# Reshaping a minibinder against an archaeal oxidoreductase subunit

The target was NAD(P)H-dependent oxidoreductase subunit E from Heimdallarchaeum: MNADFNIDSILARYNFDSSALIQILSDAQDKYGYLPREVLEDISQKIEVPLSKMWGVISFYALFKLKPPAKYNITVCQGTACHVSGAKRNLDYIESKLNLKAGEHSPDGKYSLETVACIGSCALAPTIVINGKVYGRNTVKTIDKLLSGLEEGEKNE

The starting design was a 63-residue minibinder: HIIEIISTYIKYIRVRKKFEKELKKVDKTGKEDEKSWKMLIKLNEQMRKLREEMRILLQMLLN

In silico complex, binder last:
């Protein structure tokens, strides 16, 4: 735990200067993928910035992530072409299947679900993206097969 | 869309006040417990969602 969360090199890069808080937080997030509580508390103590002030910065900038990345990151396109092709039905199915609302991470850390306005691939509508891989022309049946395949990978020993 | 923008802004202000109240509790201890941490994350996510909703509504109004 403590060896995995070593922030001192990042703080030293900015001379432990509280005026660089945004840059410090950004570099810490790049290193760990998100901002763990222990890292935020360590930064607060070492550059002498109250946690409340750090939270003010974190809440103002939407780029900061406070939850660890999920194992499977699912993105559903909700652009106009995807909408008329059934993206809402696909999203509703995914939310029901995973018991997860768009914008959320599942409690077990396996899934995150989000929507985006347009992927720019209208010929592939409706699209979803799983861990960066694009799947086009999806129906509820193809999505069910994709999600079931993720579950099979989980069980594969 | 104007009524929706005003409604969303009022919701944002309400959530922001809860967030600031929780931060005052954290400042008293100088440390976050698990309950406060989860509450701050939840409120931060609500504020982020409401800001994005306002941005979209304003964009629709200006276009």
């Amino acid at each position: 735990m403590n060896a995995d969360f070593n922030i001192d090199s990042i703080l030293a890069r900015y001379n432990f200067d509280s005026s660089a808080l945004i840059q410090i937080l950004s570099d810490a997030q790049d290193k760990y993928g998100y901002l763990p509580r222990e890292v935020l508390e360590d930064i607060s103590q070492k550059i002498e910035v109250p946690l409340s002030k750090m939270w003010g910065v974190i809440s103002f900038y939407a780029l900061f992530k406070l939850k660890p990345p999920a194992k499977y990151n699912i993105t559903v396109c909700q652009g106009t072409a995807c909408h008329v092709s059934g993206a809402k039905r696909n999203l509703d199915y995914i939310e029901s299947k995973l018991n997860l609302k768009a914008g959320e991470h599942s409690p077990d850390g396996k899934y995150s679900l989000e929507t985006v306005a347009c992927i720019g691939s209208c010929a592939l509508a409706p699209t979803i993206v799983i861990n960066g891989k694009v799947y086009g022309r999806n129906t509820v049946k193809t999505i069910d097969k994709l999600l079931s395949g993720l579950e099979e990978g989980e069980k594969n020993e | 869309h104007i009524i929706e923008i005003i409604s969303t802004y009022i919701k944002y202000i309400r959530v922001r006040k809860k967030f600031e109240k929780e931060l005052k509790k954290v400042d008293k201890t100088g440390k976050e417990d698990e309950k406060s941490w989860k509450m701050l994350i939840k409120l931060n996510e609500q504020m982020r969602k409401l800001r994005e909703e306002m941005r979209i509504l304003l964009q629709m109004l200006l276009n």

The binder laid two helices and their connecting loop across the target helix bearing Leu51, Ser52, Trp55 and Ser59. Binder residues Phe19, Leu23, Trp37, Leu40 and Asn44 gathered around target Trp55. To one side, binder Glu34 paired with target Arg37, and to the other, binder Ile41 rested on target Leu66. Below, target residues are always identified as such, and all others are the binder's.

Every structure and binding outcome here was computed rather than measured. Each candidate was built on the best design so far, and its replacements were carried forward only where stated.

## Candidate 1: L40E/R51Q

With L40E/R51Q introduced, binding was predicted to weaken. Leu40 had packed against target Trp55, and Arg51 had hydrogen-bonded to the backbone of target Ser59. The variant could not be placed reliably. A carboxylate beside the indole was a plausible liability, though neither replacement was tested alone.

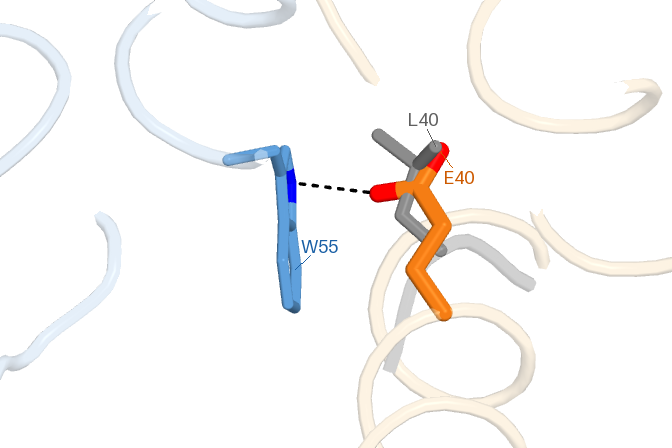
L40E beside target Trp55, with the old side chain gray, the new one orange and the target blue. Only one of the repeated predictions is pictured each time, with dashes for its possible hydrogen bonds; the discussion ignores those that don't recur across predictions.

## Candidate 2: E32M/I41Y

All told, the E32M/I41Y variant was predicted to bind more strongly, and it was carried forward. In the loop, Glu32 had sat near the like charge of target Glu41. Met32 packed against target Arg37, Leu51 and Trp55 and made backbone hydrogen bonds to target Arg37 and Glu41. On the second helix, Tyr41 reached beyond target Leu66 to target Lys67, which lost its salt bridge with Glu45. Relieved repulsion and broader packing may both have helped.

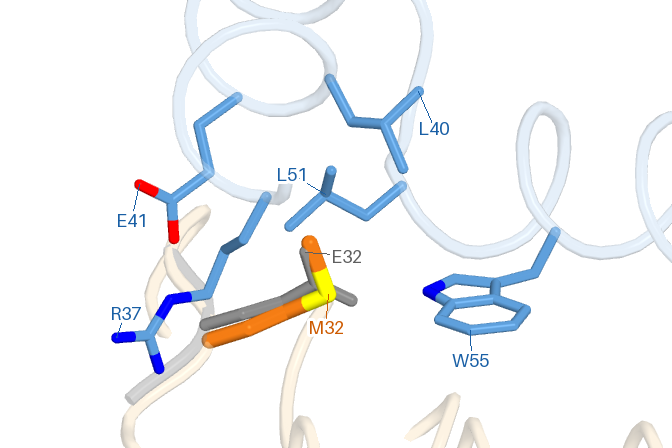
E32M among target Arg37, Leu40, Glu41, Leu51 and Trp55.

## Candidate 3: G30S/M32R/R48N/K49R

Versus the best design so far, G30S/M32R/R48N/K49R bound worse in the prediction. Arg32 only grazed target Arg37 and Glu41, giving up methionine's packing and backbone bonds, and the binder shifted. The other replaced residues had made marginal contacts, so I suspect the charge at position 32 most.

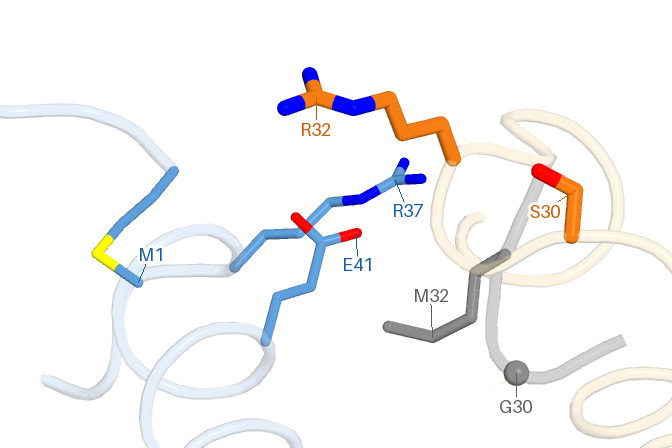
M32R and G30S, with target Met1, Arg37 and Glu41.

## Candidate 4: L40Y/K42R

As long as it included L40Y/K42R, the binder was expected to fall far short of the best design so far. No dependable complex emerged. Lys42 had made no lasting contact, whereas Leu40 had lain against target Trp55, where tyrosine was probably too bulky.

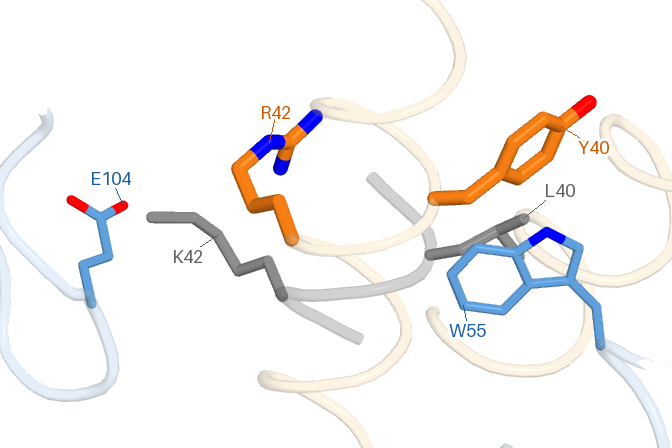
L40Y and K42R, with target Trp55 and Glu104.

## Candidate 5: E34F/K42Y

The modelled grip of the E34F/K42Y variant loosened sharply, and its position became uncertain. Glu34, at the start of the second helix, had formed a salt bridge with target Arg37. Phenylalanine could offer no countercharge, which may explain the loss.

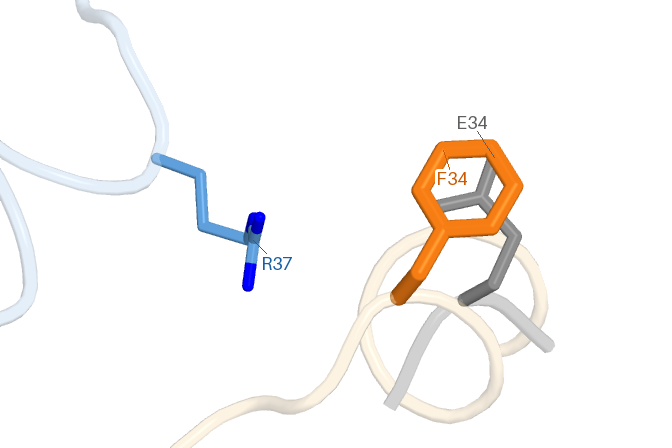
E34F beside target Arg37.

## Candidate 6: L23S/L40W/K42N/R51S

Relative to the best design so far, L23S/L40W/K42N/R51S was predicted to strongly disfavor complex formation. Leu23 had covered target Ser52 and Trp55, and Arg51 had bonded to target Ser59. Without a credible structure the blame could not be divided, but a large ring at position 40 again accompanied a large loss.

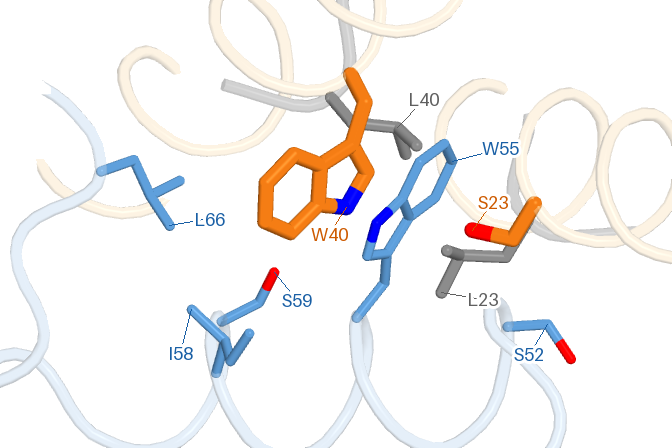
L40W and L23S, with target Ser52, Trp55, Ile58, Ser59 and Leu66.

## Candidate 7: D27V/E34M

When D27V/E34M was introduced, computed binding weakened greatly, leaving no trustworthy placement. Asp27, at the end of the first helix, had hydrogen-bonded to the backbone of target Leu51 and Ser52 and to that serine's hydroxyl. Aspartate suits the exposed amides at the start of a helix, which valine's side chain cannot satisfy. Met34 meanwhile removed the charge facing target Arg37, so either loss could have mattered.

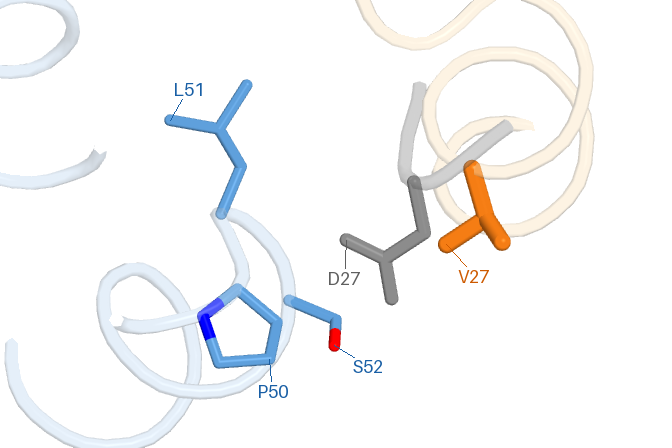
D27V beside target Pro50, Leu51 and Ser52.

## Candidate 8: L23A/D33S/K42R

All told, the L23A/D33S/K42R variant was predicted to bind about the same, and it was not kept. Ala23 still touched target Ser52 but no longer reached target Trp55. Ser33 preserved the backbone hydrogen bond to target Arg37, and Arg42 stayed off the interface. That tolerance of K42R pointed to L40Y as the trouble in candidate 4.

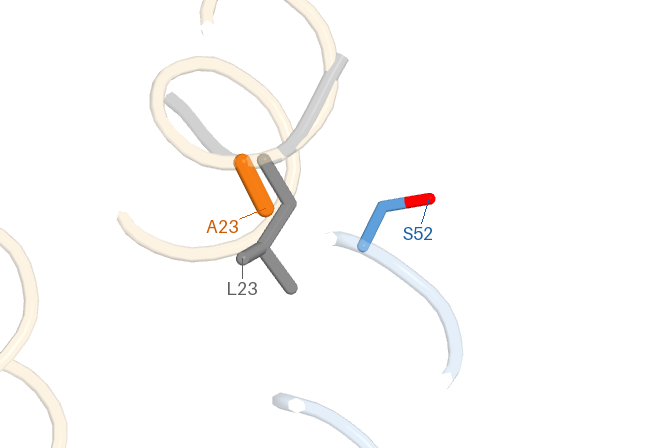
L23A beside target Ser52.

## Candidate 9: F19Y/N44P/E53K

Against the best design so far, F19Y/N44P/E53K was modelled as binding worse. Tyr19 stayed on target Trp55, but Pro44 lost asparagine's contacts with target Trp55 and Ser59, and position 53 let go of target Ala117. Proline, which lacks the amide hydrogen a helix needs, may also have distorted the binder.

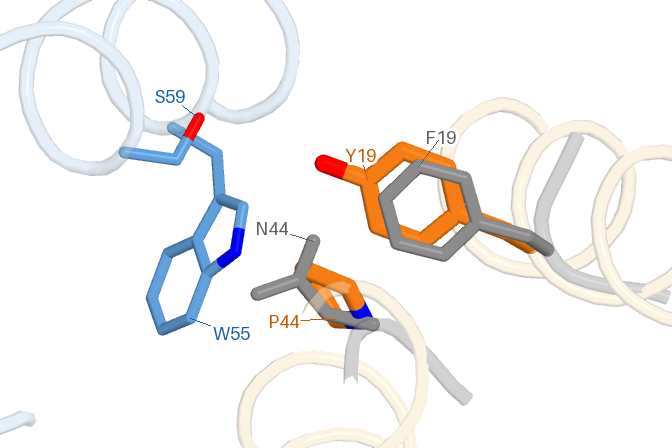
N44P and F19Y, with target Trp55 and Ser59.

## Candidate 10: D27M/K49E

With D27M/K49E included, the binder was expected to underperform the best design so far. Met27 merely brushed target Ser52, without aspartate's hydrogen bonds, while position 49 remained peripheral. The binder shifted, and Val26 left target Leu51, as though a polar anchor had been released.

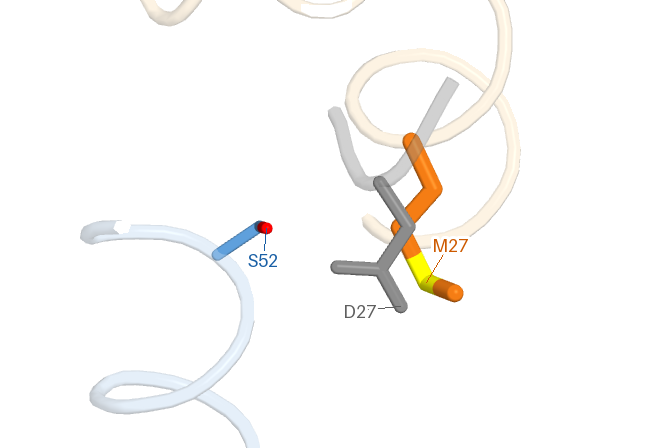
D27M beside target Ser52.

## Candidate 11: D27F/K49M/R51L

The predicted grip of the D27F/K49M/R51L variant loosened drastically, with no convincing docked arrangement. These hydrophobic side chains could reproduce neither Asp27's bonds to target Leu51 and Ser52 nor Arg51's to target Ser59. Losing Asp27 was the feature shared with candidates 7 and 10.

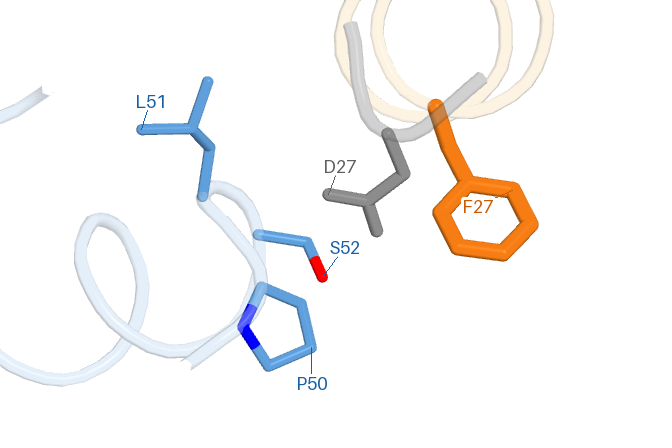
D27F beside target Pro50, Leu51 and Ser52.

## Candidate 12: E4R/D27E/E34M/Y41F

Relative to the best design so far, E4R/D27E/E34M/Y41F seemed in the model to disfavor complex formation severely. The geometry was too uncertain to read. Glu27 kept the charge but may have been too long, and Met34 again could not pair with target Arg37. Phe41 retained the ring that had met target Leu66 and Lys67, and Glu4 had been outside the interface, making those changes less obvious suspects.

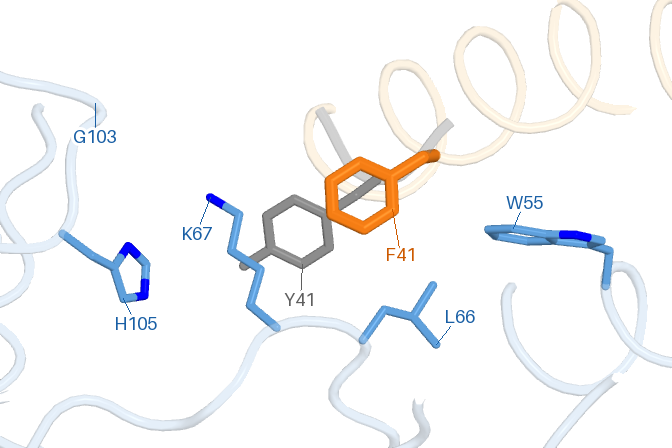
Y41F among target Trp55, Leu66, Lys67, Gly103 and His105.

## Candidate 13: D33F/K42Q

Once D33F/K42Q was introduced, predicted binding weakened. Phe33 lost the backbone bond to target Arg37, the binder moved, and Asp27 lost its bonds to the target backbone. Gln42 made no stable contact. Since serine had been tolerated at position 33, the loop may have preferred a small polar residue.

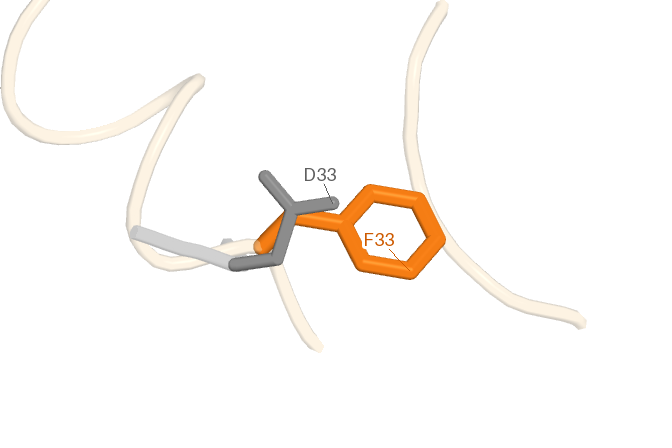
D33F, with no target residue near enough to draw.

## Candidate 14: F19L/L23A/R48K/K49R

All told, the F19L/L23A/R48K/K49R variant was computed to bind more strongly and became the best design so far. Where Arg48 had skimmed target Ala62, Lys48 hydrogen-bonded to the backbone of target Phe64, a natural role for an ammonium group. Leu19 eased off target Trp55, Ala23 maintained packing on target Ser52 and Trp55, and Arg49 remained marginal. Asn44 gained packing on target Leu66, and Met47 on target Ser59. The lysine bond was an attractive explanation, but it was not isolated.

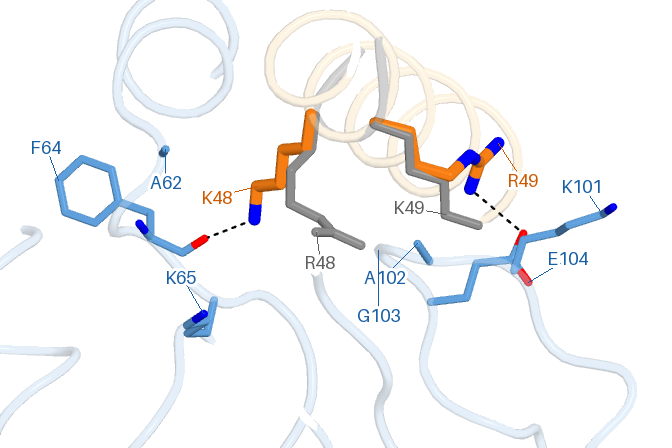
R48K and K49R, with target Ala62, Phe64, Lys65 and Lys101 through Glu104.

## Candidate 15: L19W/E52L

Versus the best design so far, L19W/E52L was predicted to bind far worse. Trp19 packed against target Ser52 and Trp55, while position 52 traded target Thr115 for target Val116. Ala23 lost target Trp55, and Met32 lost its backbone bond to target Arg37. The large indole may have displaced its neighbours, although the contacts did not clearly explain so steep a drop.

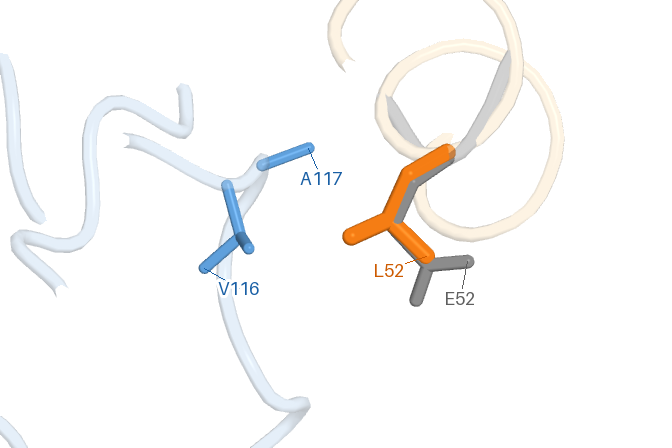
E52L beside target Val116 and Ala117.

## Candidate 16: N44L/E45P

As long as N44L/E45P was present, the binder was expected to trail the best design so far badly. Leu44 met target Ile58, Ser59 and Leu66 but left target Trp55. The binder shifted, breaking first-helix contacts with target Leu51 and Ser52. Another mid-helix proline was a likely cause, inseparable here from the loss of Asn44.

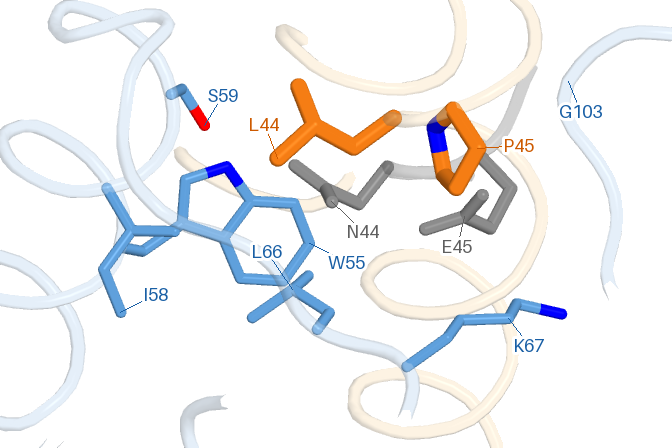
N44L and E45P, with target Trp55, Ile58, Ser59, Leu66, Lys67 and Gly103.

## Candidate 17: E34D/K48E/Q59A/N63V

The computed grip of the E34D/K48E/Q59A/N63V variant loosened greatly. Glu48 could not donate lysine's hydrogen bond to target Phe64. Asp34 kept the salt bridge to target Arg37, but its shorter reach may have disturbed the loop, where Met32 lost contacts. Positions 59 and 63 had scarcely engaged the target.

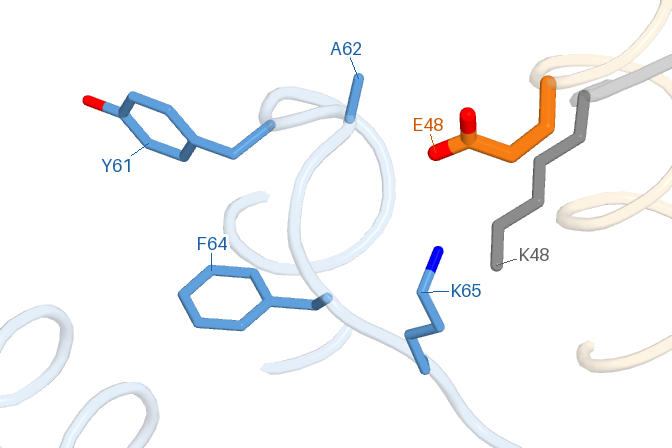
K48E near target Tyr61, Ala62, Phe64 and Lys65.

## Candidate 18: R51E/M60W

Relative to the best design so far, R51E/M60W was predicted to favor complex formation, and both replacements were kept. Met60 had made no lasting contact, but Trp60 packed against target Thr80 and His83 and hydrogen-bonded to the backbone of target Gln78. An indole offers both a broad face and a donor, which probably suited this patch. Glu51 gave up the bond to target Ser59, so that bond appeared dispensable, while Lys48 gained one to the backbone of target Ile58.

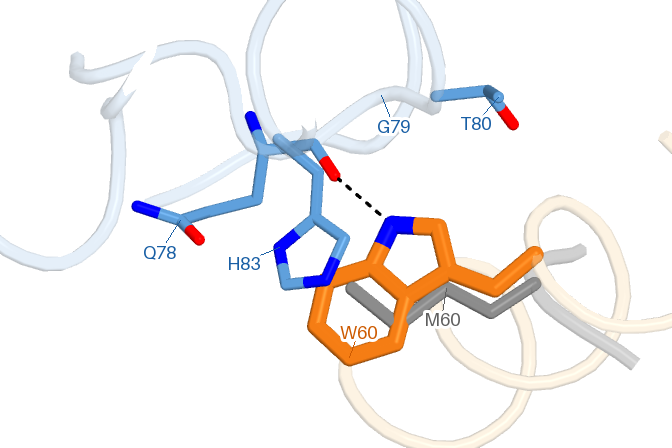
M60W among target Gln78, Gly79, Thr80 and His83.

## Candidate 19: K38D/E45A/E52V

With K38D/E45A/E52V introduced, binding was predicted to improve, and the replacements were retained. Ala45 packed against target Glu104, Val52 settled on target Thr115 in place of glutamate's contacts with target Val116 and Ala117, and Asp38 stayed clear. Tyr41 and Arg49 gained bonds to the backbone of target His105 and Ala102, respectively. Removing a carboxylate near target Glu104 may have allowed a closer approach, though no replacement was tested singly.

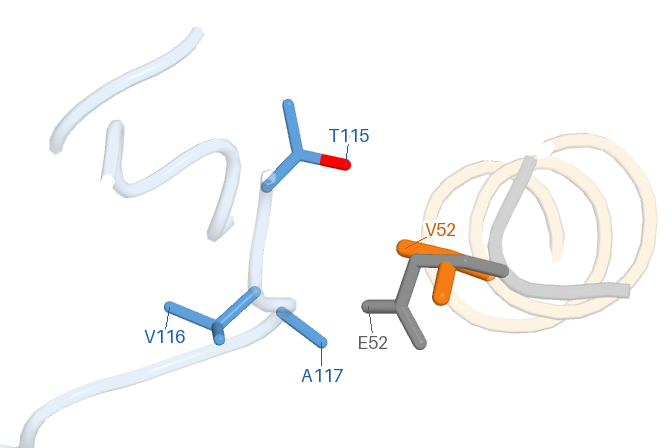
E52V beside target Thr115, Val116 and Ala117.

## The final design and what this target wants

Candidate 19 was the best overall, with a confidently modelled interface and far better predicted binding than the start. It carried F19L/L23A/E32M/K38D/I41Y/E45A/R48K/K49R/R51E/E52V/M60W.

Its sequence was: HIIEIISTYIKYIRVRKKLEKEAKKVDKTGKMDEKSWDMLYKLNAQMKRLEVEMRILLQWLLN

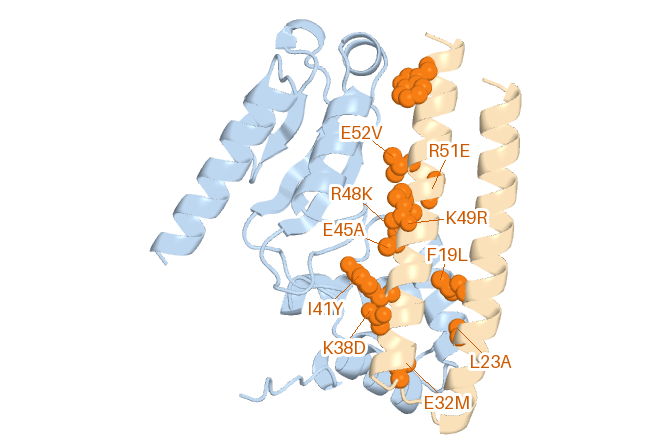
The final complex, with the target pale blue, the binder pale orange and side chains differing from the start as orange spheres.

The predictions favored a close-fitting collar around target Trp55, made of Ala23, Met32, Trp37, Leu40 and Asn44. Beside it they favored polar anchors: aspartate at 27 for the backbone of target Leu51 and Ser52, glutamate at 34 for target Arg37, and a small polar residue at 33.

Along the second helix, the preferred designs combined packing with hydrogen bonds to the target's backbone. They had tyrosine at 41 between target Leu66 and His105, lysine at 48 for target Ile58, Tyr61 and Phe64, arginine at 49 pairing with target Glu104, small nonpolar residues at 45 and 52, and tryptophan at 60 against target Thr80 and His83.

The predictions disfavored candidates that replaced Asp27 or Glu34, put charge at 32 or 40, set large rings at 33 or 40, reversed the charge at 48, or placed proline within the second helix. Because replacements always came in groups, each of these preferences remained an inference.